# Fitting an antibody to a polyhydroxyalkanoic acid system protein

How can one binder cover exposed methionines and aromatic rings while satisfying the hydroxyls, charges and backbone groups around them? That is the problem posed by this site, which spans helices, strands and loops of a polyhydroxyalkanoic acid system protein from Spongiibacteraceae.

Target sequence, possibly one domain of the protein: MANIQITHDYTMPADELKAKIDELAAEMAGRYQLQCTWSADNCMKFQRSGASGEIRINDGHLALSLKLGMMLGAFKSTIEKDMKKFLIDTIR

Starting antibody Fv: VH: EVKLVESGGGLVKPGGSLKLSCAASGFTLSDYMMSWVRQTADKRLEWVASIFKEDDPAYSGSVKGRFTISRDIARNILYLQMSSLRSEDTAMYYCARTTRSIIAFDHWGQGTLVTVSS VL: DVVVTQTPLSLPVSLGDQASISCRSSEVDPDGNGINLVEWYLQKPGQSPKLLIYKGSNRYPGVPDRFSGSGSGTDFTLKISRVEAEDLGVYYCFDQGFYSAKFGGGTKLEIK

Folding the sequences together gives this model.
């Protein structure tokens, strides 16, 4: 089992932040077949066979976690790099 | 045309070592998750190992610590280094490709037979 | 540990029959809300396996529409609406769930 944990600071307004998180969700769904749903105002969940995770919003901070199953762990570095790049490029 | 050709199988004694190769053509091996899947004489299939980048090889519990998946990108070859072989490792070993967008074994080689016997 | 069970083990049919193959996984999603997505493969005699269905219900390009996959949670079904001679062989499901990456034991589709 492989784990990804990312933290990221932001200053943008909440409405804009949620729109950018929706963009990330769409990209993850297309690339890795993750189902992404808001489970609370401040929490988006990622889910599929062999993967489970969330993005949590905490007053200027994002905390992203993703657990990967045995075979999908082979994608760990690529998923982590893709998520970090998205956060750096689009969430300020 | 996507083509995968396994080689390196043979007869080996328990505790021995063997290195399998899978020559890929028709695609760039480093763009895909590559896997080894084995089939025992009773026709059961078992996922063995997968690699997409050198930093994140993944192994089934049955082979972890004994097998190493690796690649030669320049030659477009996938490898499986097997050591501490056991009789239950006897199987036909297939090389398989996974496209990230479907995350399934969309192409398989024809296999190479490994027999572990006294 | 996770067990992936296929039923039946052998499925004798006449050409033109409908066939139904079941795949069940013992895996429990960590959050209790998991989406298990299985793949289905066919291995004809003397050949390597070939992909039929991915993500539970999507046909791989070139797979005839008489093949359909369905199911959710831990229970999945492959159906063949009208069996043809080229469909004979052993069918495997693959569960790449959170705690497993395991094939079912196989279902042999054969003529009565």
């Amino acid at each position: 089992m492989a784990n990804i944990q990312i933290t990221h600071d932001y200053t943008m307004p909440a409405d804009e932040l949620k729109a950018k998180i929706d963009e990330l969700a769409a990209e993850m769904a297309g690339r890795y077949q993750l189902q992404c749903t808001w489970s609370a105002d401040n929490c988006m969940k990622f889910q599929r066979s062999g993967a489970s995770g969330e993005i949590r919003i905490n007053d200027g901070h994002l905390a992203l976690s993703l657990k990967l199953g045995m075979m999908l762990g082979a994608f760990k570095s690529t998923i982590e790099k893709d998520m970090k790049k998205f956060l750096i490029d689009t969430i300020r | 045309e996507v083509k995968l050709v396994e080689s390196g199988g043979g007869l080996v004694k328990p505790g021995g070592s063997l290195k399998l190769s899978c020559a890929a053509s028709g695609f760039t091996l480093s763009d895909y998750m590559m896997s080894w899947v084995r089939q025992t004489a009773d026709k059961r299939l078992e996922w063995v190992a997968s690699i997409f980048k050198e930093d994140d090889p993944a192994y089934s519990g049955s082979v972890k610590g004994r097998f190493t998946i690796s690649r030669d990108i320049a030659r477009n070859i996938l490898y499986l280094q097997m050591s501490s072989l056991r009789s239950e490792d006897t199987a036909m070993y297939y090389c398989a490709r996974t496209t990230r967008s479907i995350i399934a074994f969309d192409h398989w080689g024809q296999g190479t037979l490994v027999t572990v016997s006294s | 540990d996770v067990v992936v069970t296929q039923t039946p083990l052998s499925l004798p049919v006449s050409l033109g029959d409908q066939a139904s193959i079941s795949c069940r996984s013992s895996e429990v999603d960590p959050d209790g809300n998991g989406i298990n997505l299985v793949e289905w493969y066919l291995q004809k005699p003397g050949q390597s396996p070939k992909l039929l269905i991915y993500k539970g219900s999507n046909r791989y390009p070139g797979v005839p529409d008489r093949f359909s996959g369905s199911g959710s949670g831990t229970d999945f079904t492959l159906k063949i609406s009208r069996v043809e001679a080229e469909d004979l062989g052993v069918y495997y499901c693959f569960d790449q769930g959170f705690y497993s990456a395991k094939f079912g034991g196989g279902t042999k589709l054969e003529i009565k």

All structures and effects on binding here are computed, not measured. Antibody residues are marked heavy or light and numbered sequentially along each chain; unmarked residues are the target's. Each mutant is compared with the parent sequence, the best design so far.

## The strands and the helix around Thr78

What happens with glutamate in place of light Leu37 and proline in place of light Val38?

Result: The pair is predicted to be advantageous, and both replacements enter the parent sequence. The leucine only grazes Ser49, the glutamate grazes Gln35 and Ser49, and light position 38 makes no lasting contact either way. Light Phe98 gains packing against Gly69, but these small shifts do not clearly explain the benefit.

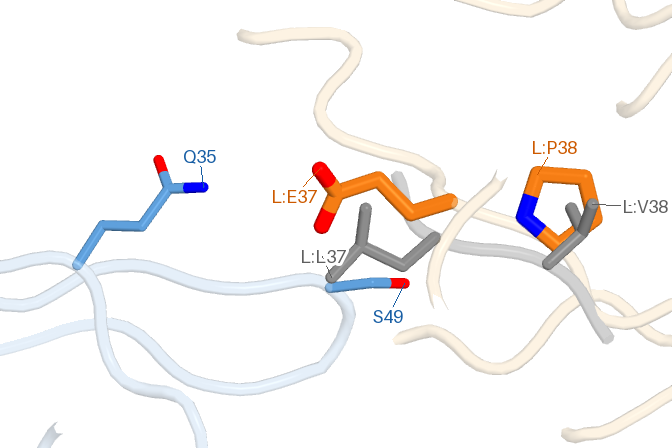
Glutamate and proline (orange) in place of light Leu37 and Val38 (gray), with target Gln35 and Ser49 (blue). Each close-up shows one of several predicted models, with close polar atoms joined by dashes; the text follows the consensus of the predictions, so the two can differ.

What does aspartate in place of heavy Lys53 do?

Result: It is expected to enhance affinity and is carried forward. Lysine scarcely reaches Thr78, whereas aspartate hydrogen-bonds to it. A carboxylate is a good acceptor for a threonine hydroxyl, which plausibly explains the gain.

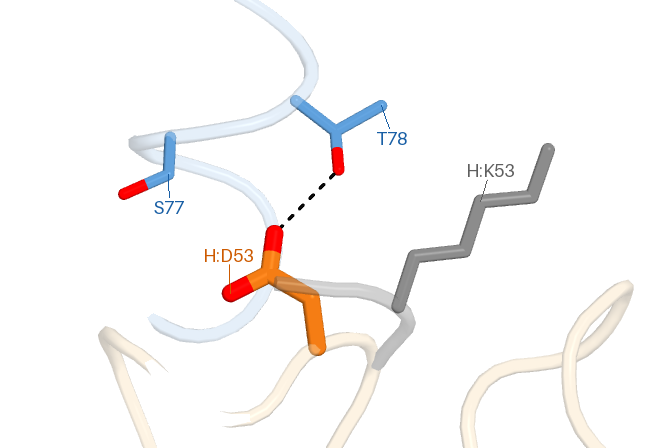
Aspartate in place of heavy Lys53, with target Ser77 and Thr78.

How does valine in place of light Gln96 fare?

Result: It is predicted to be tolerated, but is not adopted. Valine keeps the backbone hydrogen bond to Ser49 and the contact with Leu72, while losing Met71. New contacts elsewhere, including a salt bridge from heavy Asp53 to Lys81, may compensate.

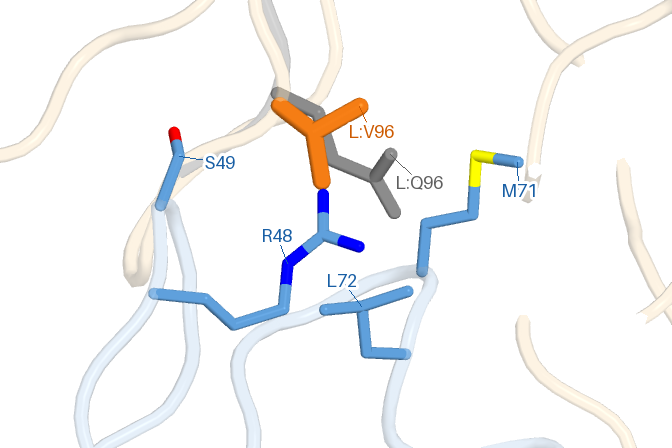
Valine in place of light Gln96, with target Ser49, Met71 and Leu72.

## Around Ser77, Ser49 and Met1

What follows from asparagine in place of heavy Asp56 and lysine in place of light Tyr99?

Result: The mutant ranks about level, so the parent sequence stands. Like aspartate, the similarly sized asparagine rests against Ala74 and Lys76 and hydrogen-bonds to the backbone and side chain of Ser77. Lysine gives up the tyrosine's packing against Met1 and only brushes Met70.

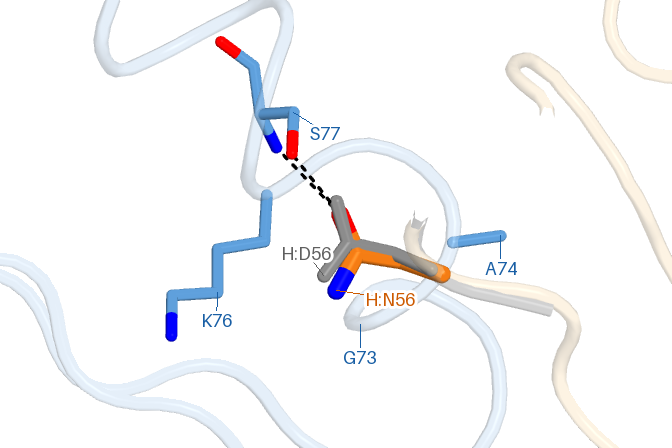
Asparagine in place of heavy Asp56, with target Ala74, Lys76 and Ser77.

What if lysine in place of light Tyr99 comes with asparagine in place of light Ile35?

Result: The pair is predicted to be harmless, but is not kept. The Met1 contact goes again, and the isoleucine's packing along Gln47, Arg48 and Ser49 dwindles to a faint touch on Ser49. New backbone hydrogen bonds from light Asp31 and light Gly32 may offset this.

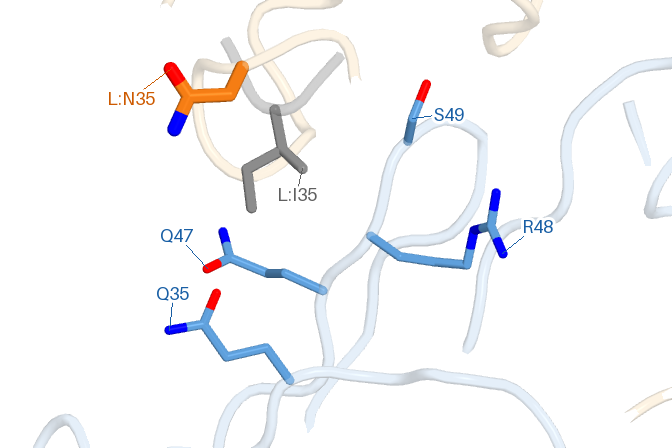
Asparagine in place of light Ile35, with target Gln47, Arg48 and Ser49.

What about serine in place of heavy Thr28 with asparagine in place of heavy Asp56?

Result: Predicted binding is essentially unchanged, and neither is retained. Heavy position 28 has no stable target contact before or after, and asparagine again reproduces the aspartate's contacts. Ser77 appears not to need a charged partner.

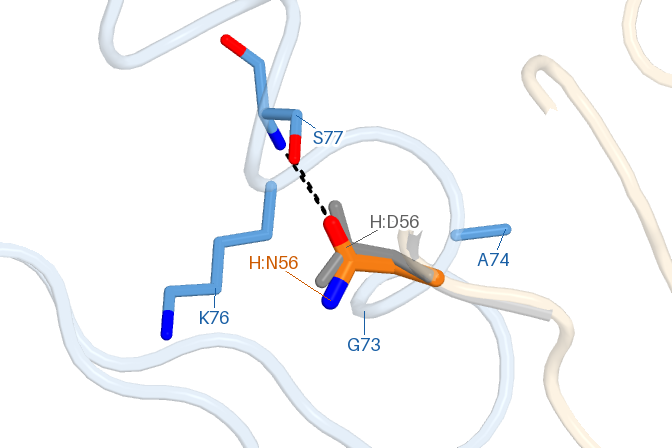
Asparagine in place of heavy Asp56, beside target Gly73, Ala74, Lys76 and Ser77.

And asparagine in place of heavy Asp56 with proline in place of light Gly34?

Result: This mutant is predicted to bind more tightly and becomes the parent sequence. Asparagine preserves the old contacts, and neither glycine nor proline holds the target. Nearby, light Glu37 gains two hydrogen bonds to Ser49 and light Pro30 meets Met1, although light Asp31 loses its bonds to Ser52 and Lys67. Since earlier asparagine mutants rank level, proline may help by restraining the loop, but it is not tested alone.

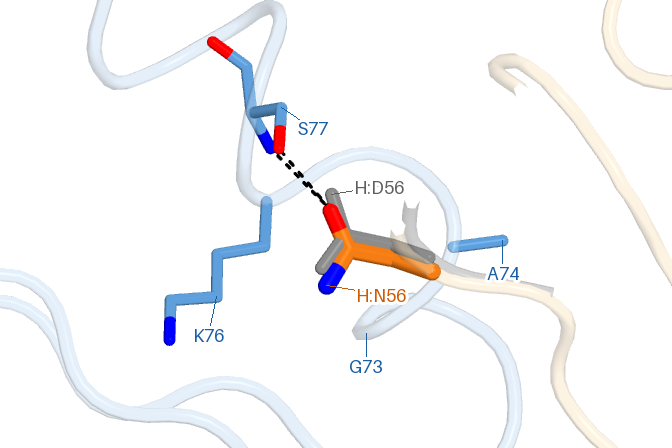
Asparagine in place of heavy Asp56, near target Ala74, Lys76 and Ser77.

What is the effect of glutamine in place of light Glu37?

Result: It is predicted to be tolerated, and glutamate stays. Glutamine still lies against Ser49 and bonds to its backbone, losing only the bond to its hydroxyl. Neither that bond nor the charge seems essential.

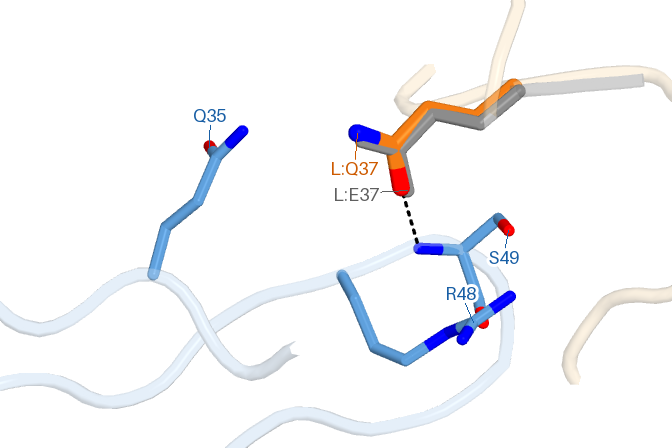
Glutamine in place of light Glu37, with target Gln35, Arg48 and Ser49.

How do lysine in place of heavy Asn56 and arginine in place of light Tyr99 fare?

Result: They are expected to reduce affinity and are dropped. Lysine loses both Ser77 hydrogen bonds and merely skims Gly73 and Ala74, while arginine loses Met1. Because losing Met1 is tolerated in earlier mutants, lysine is the likelier cause: its side chain is long and cannot accept a hydrogen bond.

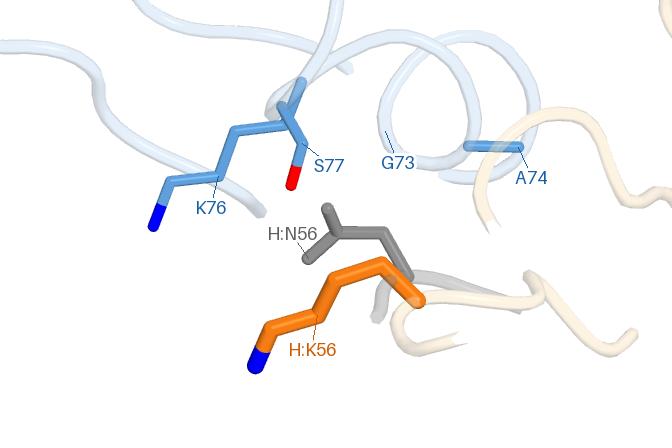
Lysine in place of heavy Asn56, with target Gly73, Ala74 and Ser77.

## The helical face around Tyr32 and Phe75

What happens with isoleucine in place of heavy Arg100 and alanine in place of light Gly97?

Result: The pair is predicted to be severely damaging and is discarded. Isoleucine still contacts Tyr32 and Phe75, but cannot supply the arginine's hydrogen bond to Tyr32 or salt bridge to Asp82. Alanine loses the glycine's backbone bond with Met70, perhaps because its methyl group disturbs the loop. Either replacement could account for the drop.

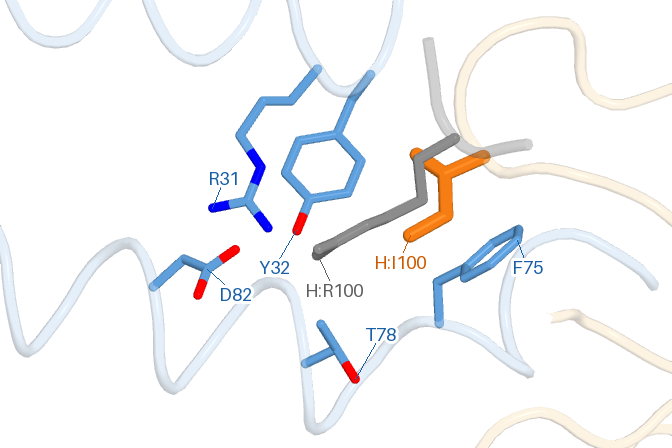
Isoleucine in place of heavy Arg100, with target Tyr32, Phe75 and Asp82.

What about leucine in place of heavy Ile51 and aspartate in place of heavy Phe52?

Result: The mutant ranks far lower and is set aside. Leucine loses only a marginal contact with Ala74. Aspartate contacts Ala74 and Phe75 and hydrogen-bonds to Thr78, but puts a charge where a ring covers Phe75 and Thr78 in the parent sequence. Burying that charge is probably costly, and heavy Asn56 also loses its bond to the Ser77 backbone. The two replacements' effects cannot be separated.

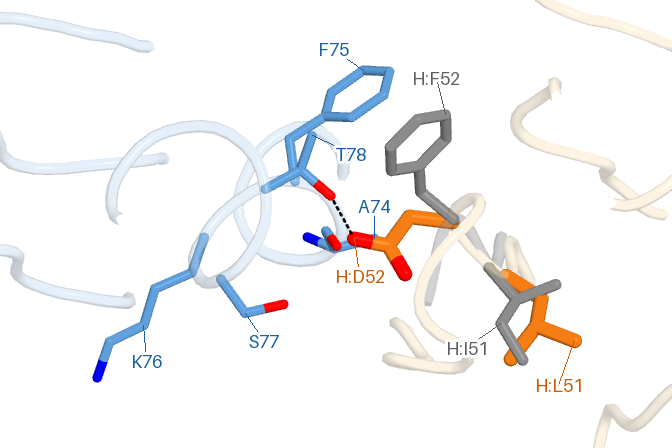
Aspartate and leucine in place of heavy Phe52 and Ile51, with target Ala74, Phe75 and Thr78.

What comes of tyrosine in place of heavy Arg100 and lysine in place of light Pro30?

Result: This mutant is predicted to bind more weakly and is not kept. Tyrosine lies against Arg31, Tyr32 and Phe75 and removes a positive charge close to Arg31, but forfeits the bonds to Tyr32 and Asp82. Lysine abandons the proline's contacts with Met1 and Lys67, and light Glu37 lets go of Ser49. Both sites may contribute.

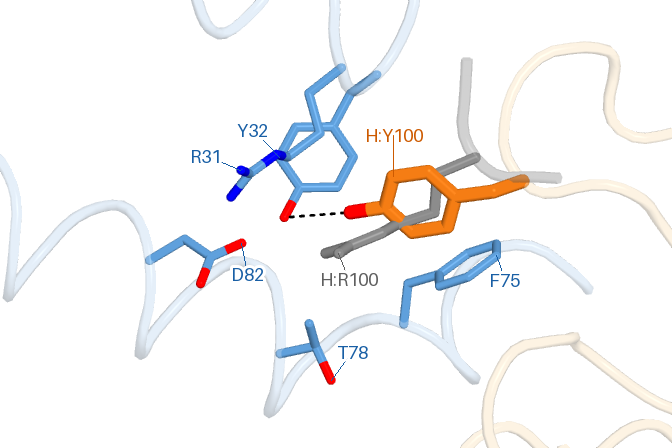
Tyrosine in place of heavy Arg100, with target Arg31, Tyr32, Phe75 and Asp82.

What do isoleucine in place of heavy Leu29 and serine in place of heavy Ala58 change?

Result: They are predicted to be harmless, and the parent sequence stands. Heavy position 29 makes no consistent target contact. Where alanine grazes Met70, Met71 and Ala74, serine hydrogen-bonds to the Met71 backbone, perhaps only repaying the cost of taking its hydroxyl out of water.

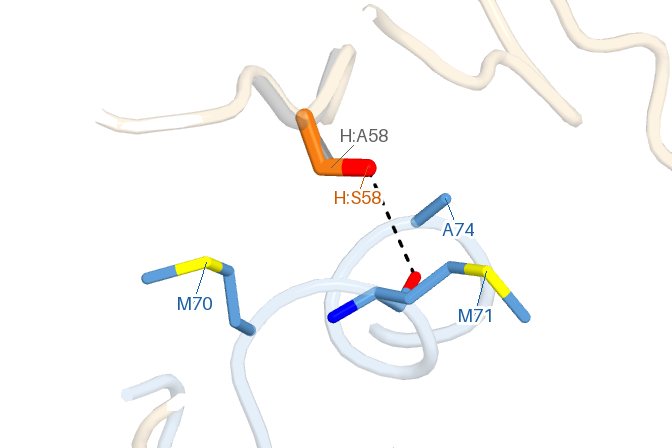
Serine in place of heavy Ala58, with target Met70, Met71 and Ala74.

## The surface around Gly50 and Lys67

What happens with aspartate in place of both light Phe98 and light Tyr99?

Result: The pair is expected to reduce affinity sharply and is rejected. The phenylalanine spreads across Met1, Gly50, Ala51, Ser52, Lys67 and Gly69. Light Asp98 keeps the backbone bond with Met70 and forms a salt bridge to Lys67, but covers only that lysine, while light Asp99 hardly reaches Met1. The new ion pair apparently cannot make up for the lost aromatic surface.

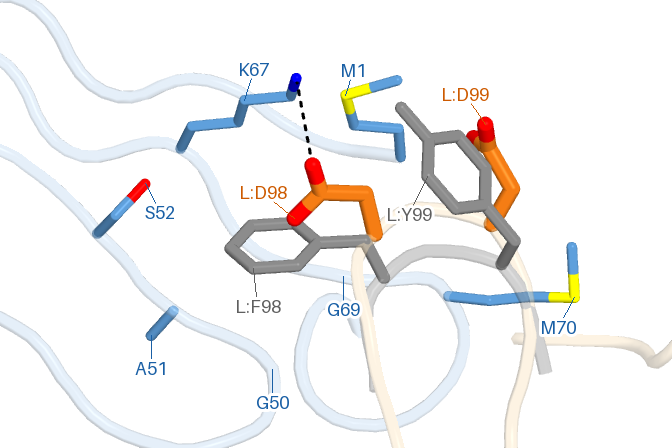
Aspartates in place of light Phe98 and Tyr99, with target Met1, Gly50, Lys67 and Met70.

How do proline in place of heavy Asp53 and tyrosine in place of light Phe98 fare?

Result: They are predicted to be very harmful and are not adopted. Tyrosine keeps most of the ring's contacts and adds hydrogen bonds to the Ala51 and Ser52 backbone. Proline loses the Thr78 bond and seems to rearrange its loop, since heavy Asn56 leaves Ala74, Lys76 and the Ser77 backbone. This points toward proline without clearing tyrosine.

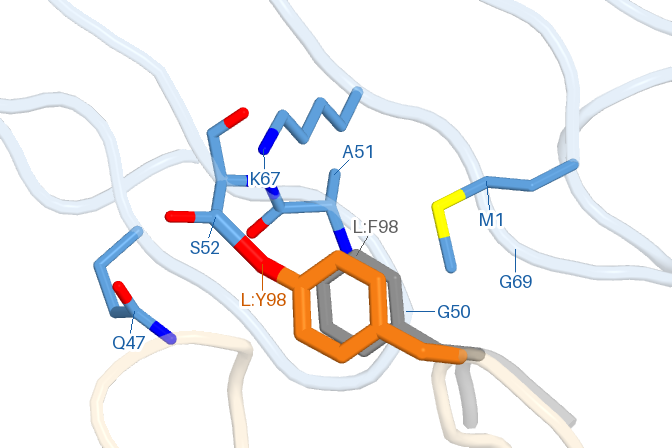
Tyrosine in place of light Phe98, with target Met1, Ala51, Ser52 and Lys67.

## The whole interface

The best design ranks far higher than the start and has a confidently predicted interface. It carries heavy Asp53 and Asn56 with light Pro34, Glu37 and Pro38.

Final design: VH: EVKLVESGGGLVKPGGSLKLSCAASGFTLSDYMMSWVRQTADKRLEWVASIFDEDNPAYSGSVKGRFTISRDIARNILYLQMSSLRSEDTAMYYCARTTRSIIAFDHWGQGTLVTVSS VL: DVVVTQTPLSLPVSLGDQASISCRSSEVDPDGNPINEPEWYLQKPGQSPKLLIYKGSNRYPGVPDRFSGSGSGTDFTLKISRVEAEDLGVYYCFDQGFYSAKFGGGTKLEIK

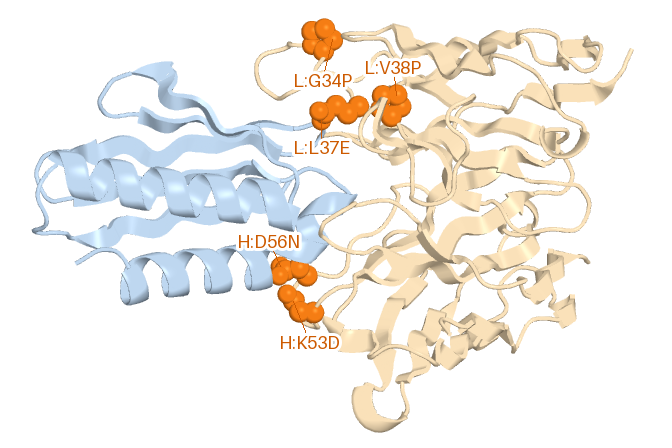
The final complex, with the target pale blue, the antibody pale orange and side chains that differ from the start as orange spheres.

The predictions favor broad nonpolar cover: heavy Phe52 over Phe75, light Phe98 across the Gly50 surface, and the untested heavy Trp47, heavy Phe105 and light Phe94 around Met71. They favor arginine at heavy 100, where it both packs and reaches Asp82. Around these, they favor hydrogen-bond acceptors: aspartate at heavy 53 for Thr78, aspartate or asparagine at heavy 56 for Ser77, and glutamate or glutamine at light 37 for Ser49. Prolines at light 30, 34 and 38 and glycine at light 97 may support the loop shapes, while light 35, 96 and 99 allow some variation.

On the evidence of paired replacements, the predictions argue against exchanging heavy Phe52 or light Phe98 for aspartate, removing the Asp82 salt bridge, or placing lysine at heavy 56 or proline at heavy 53.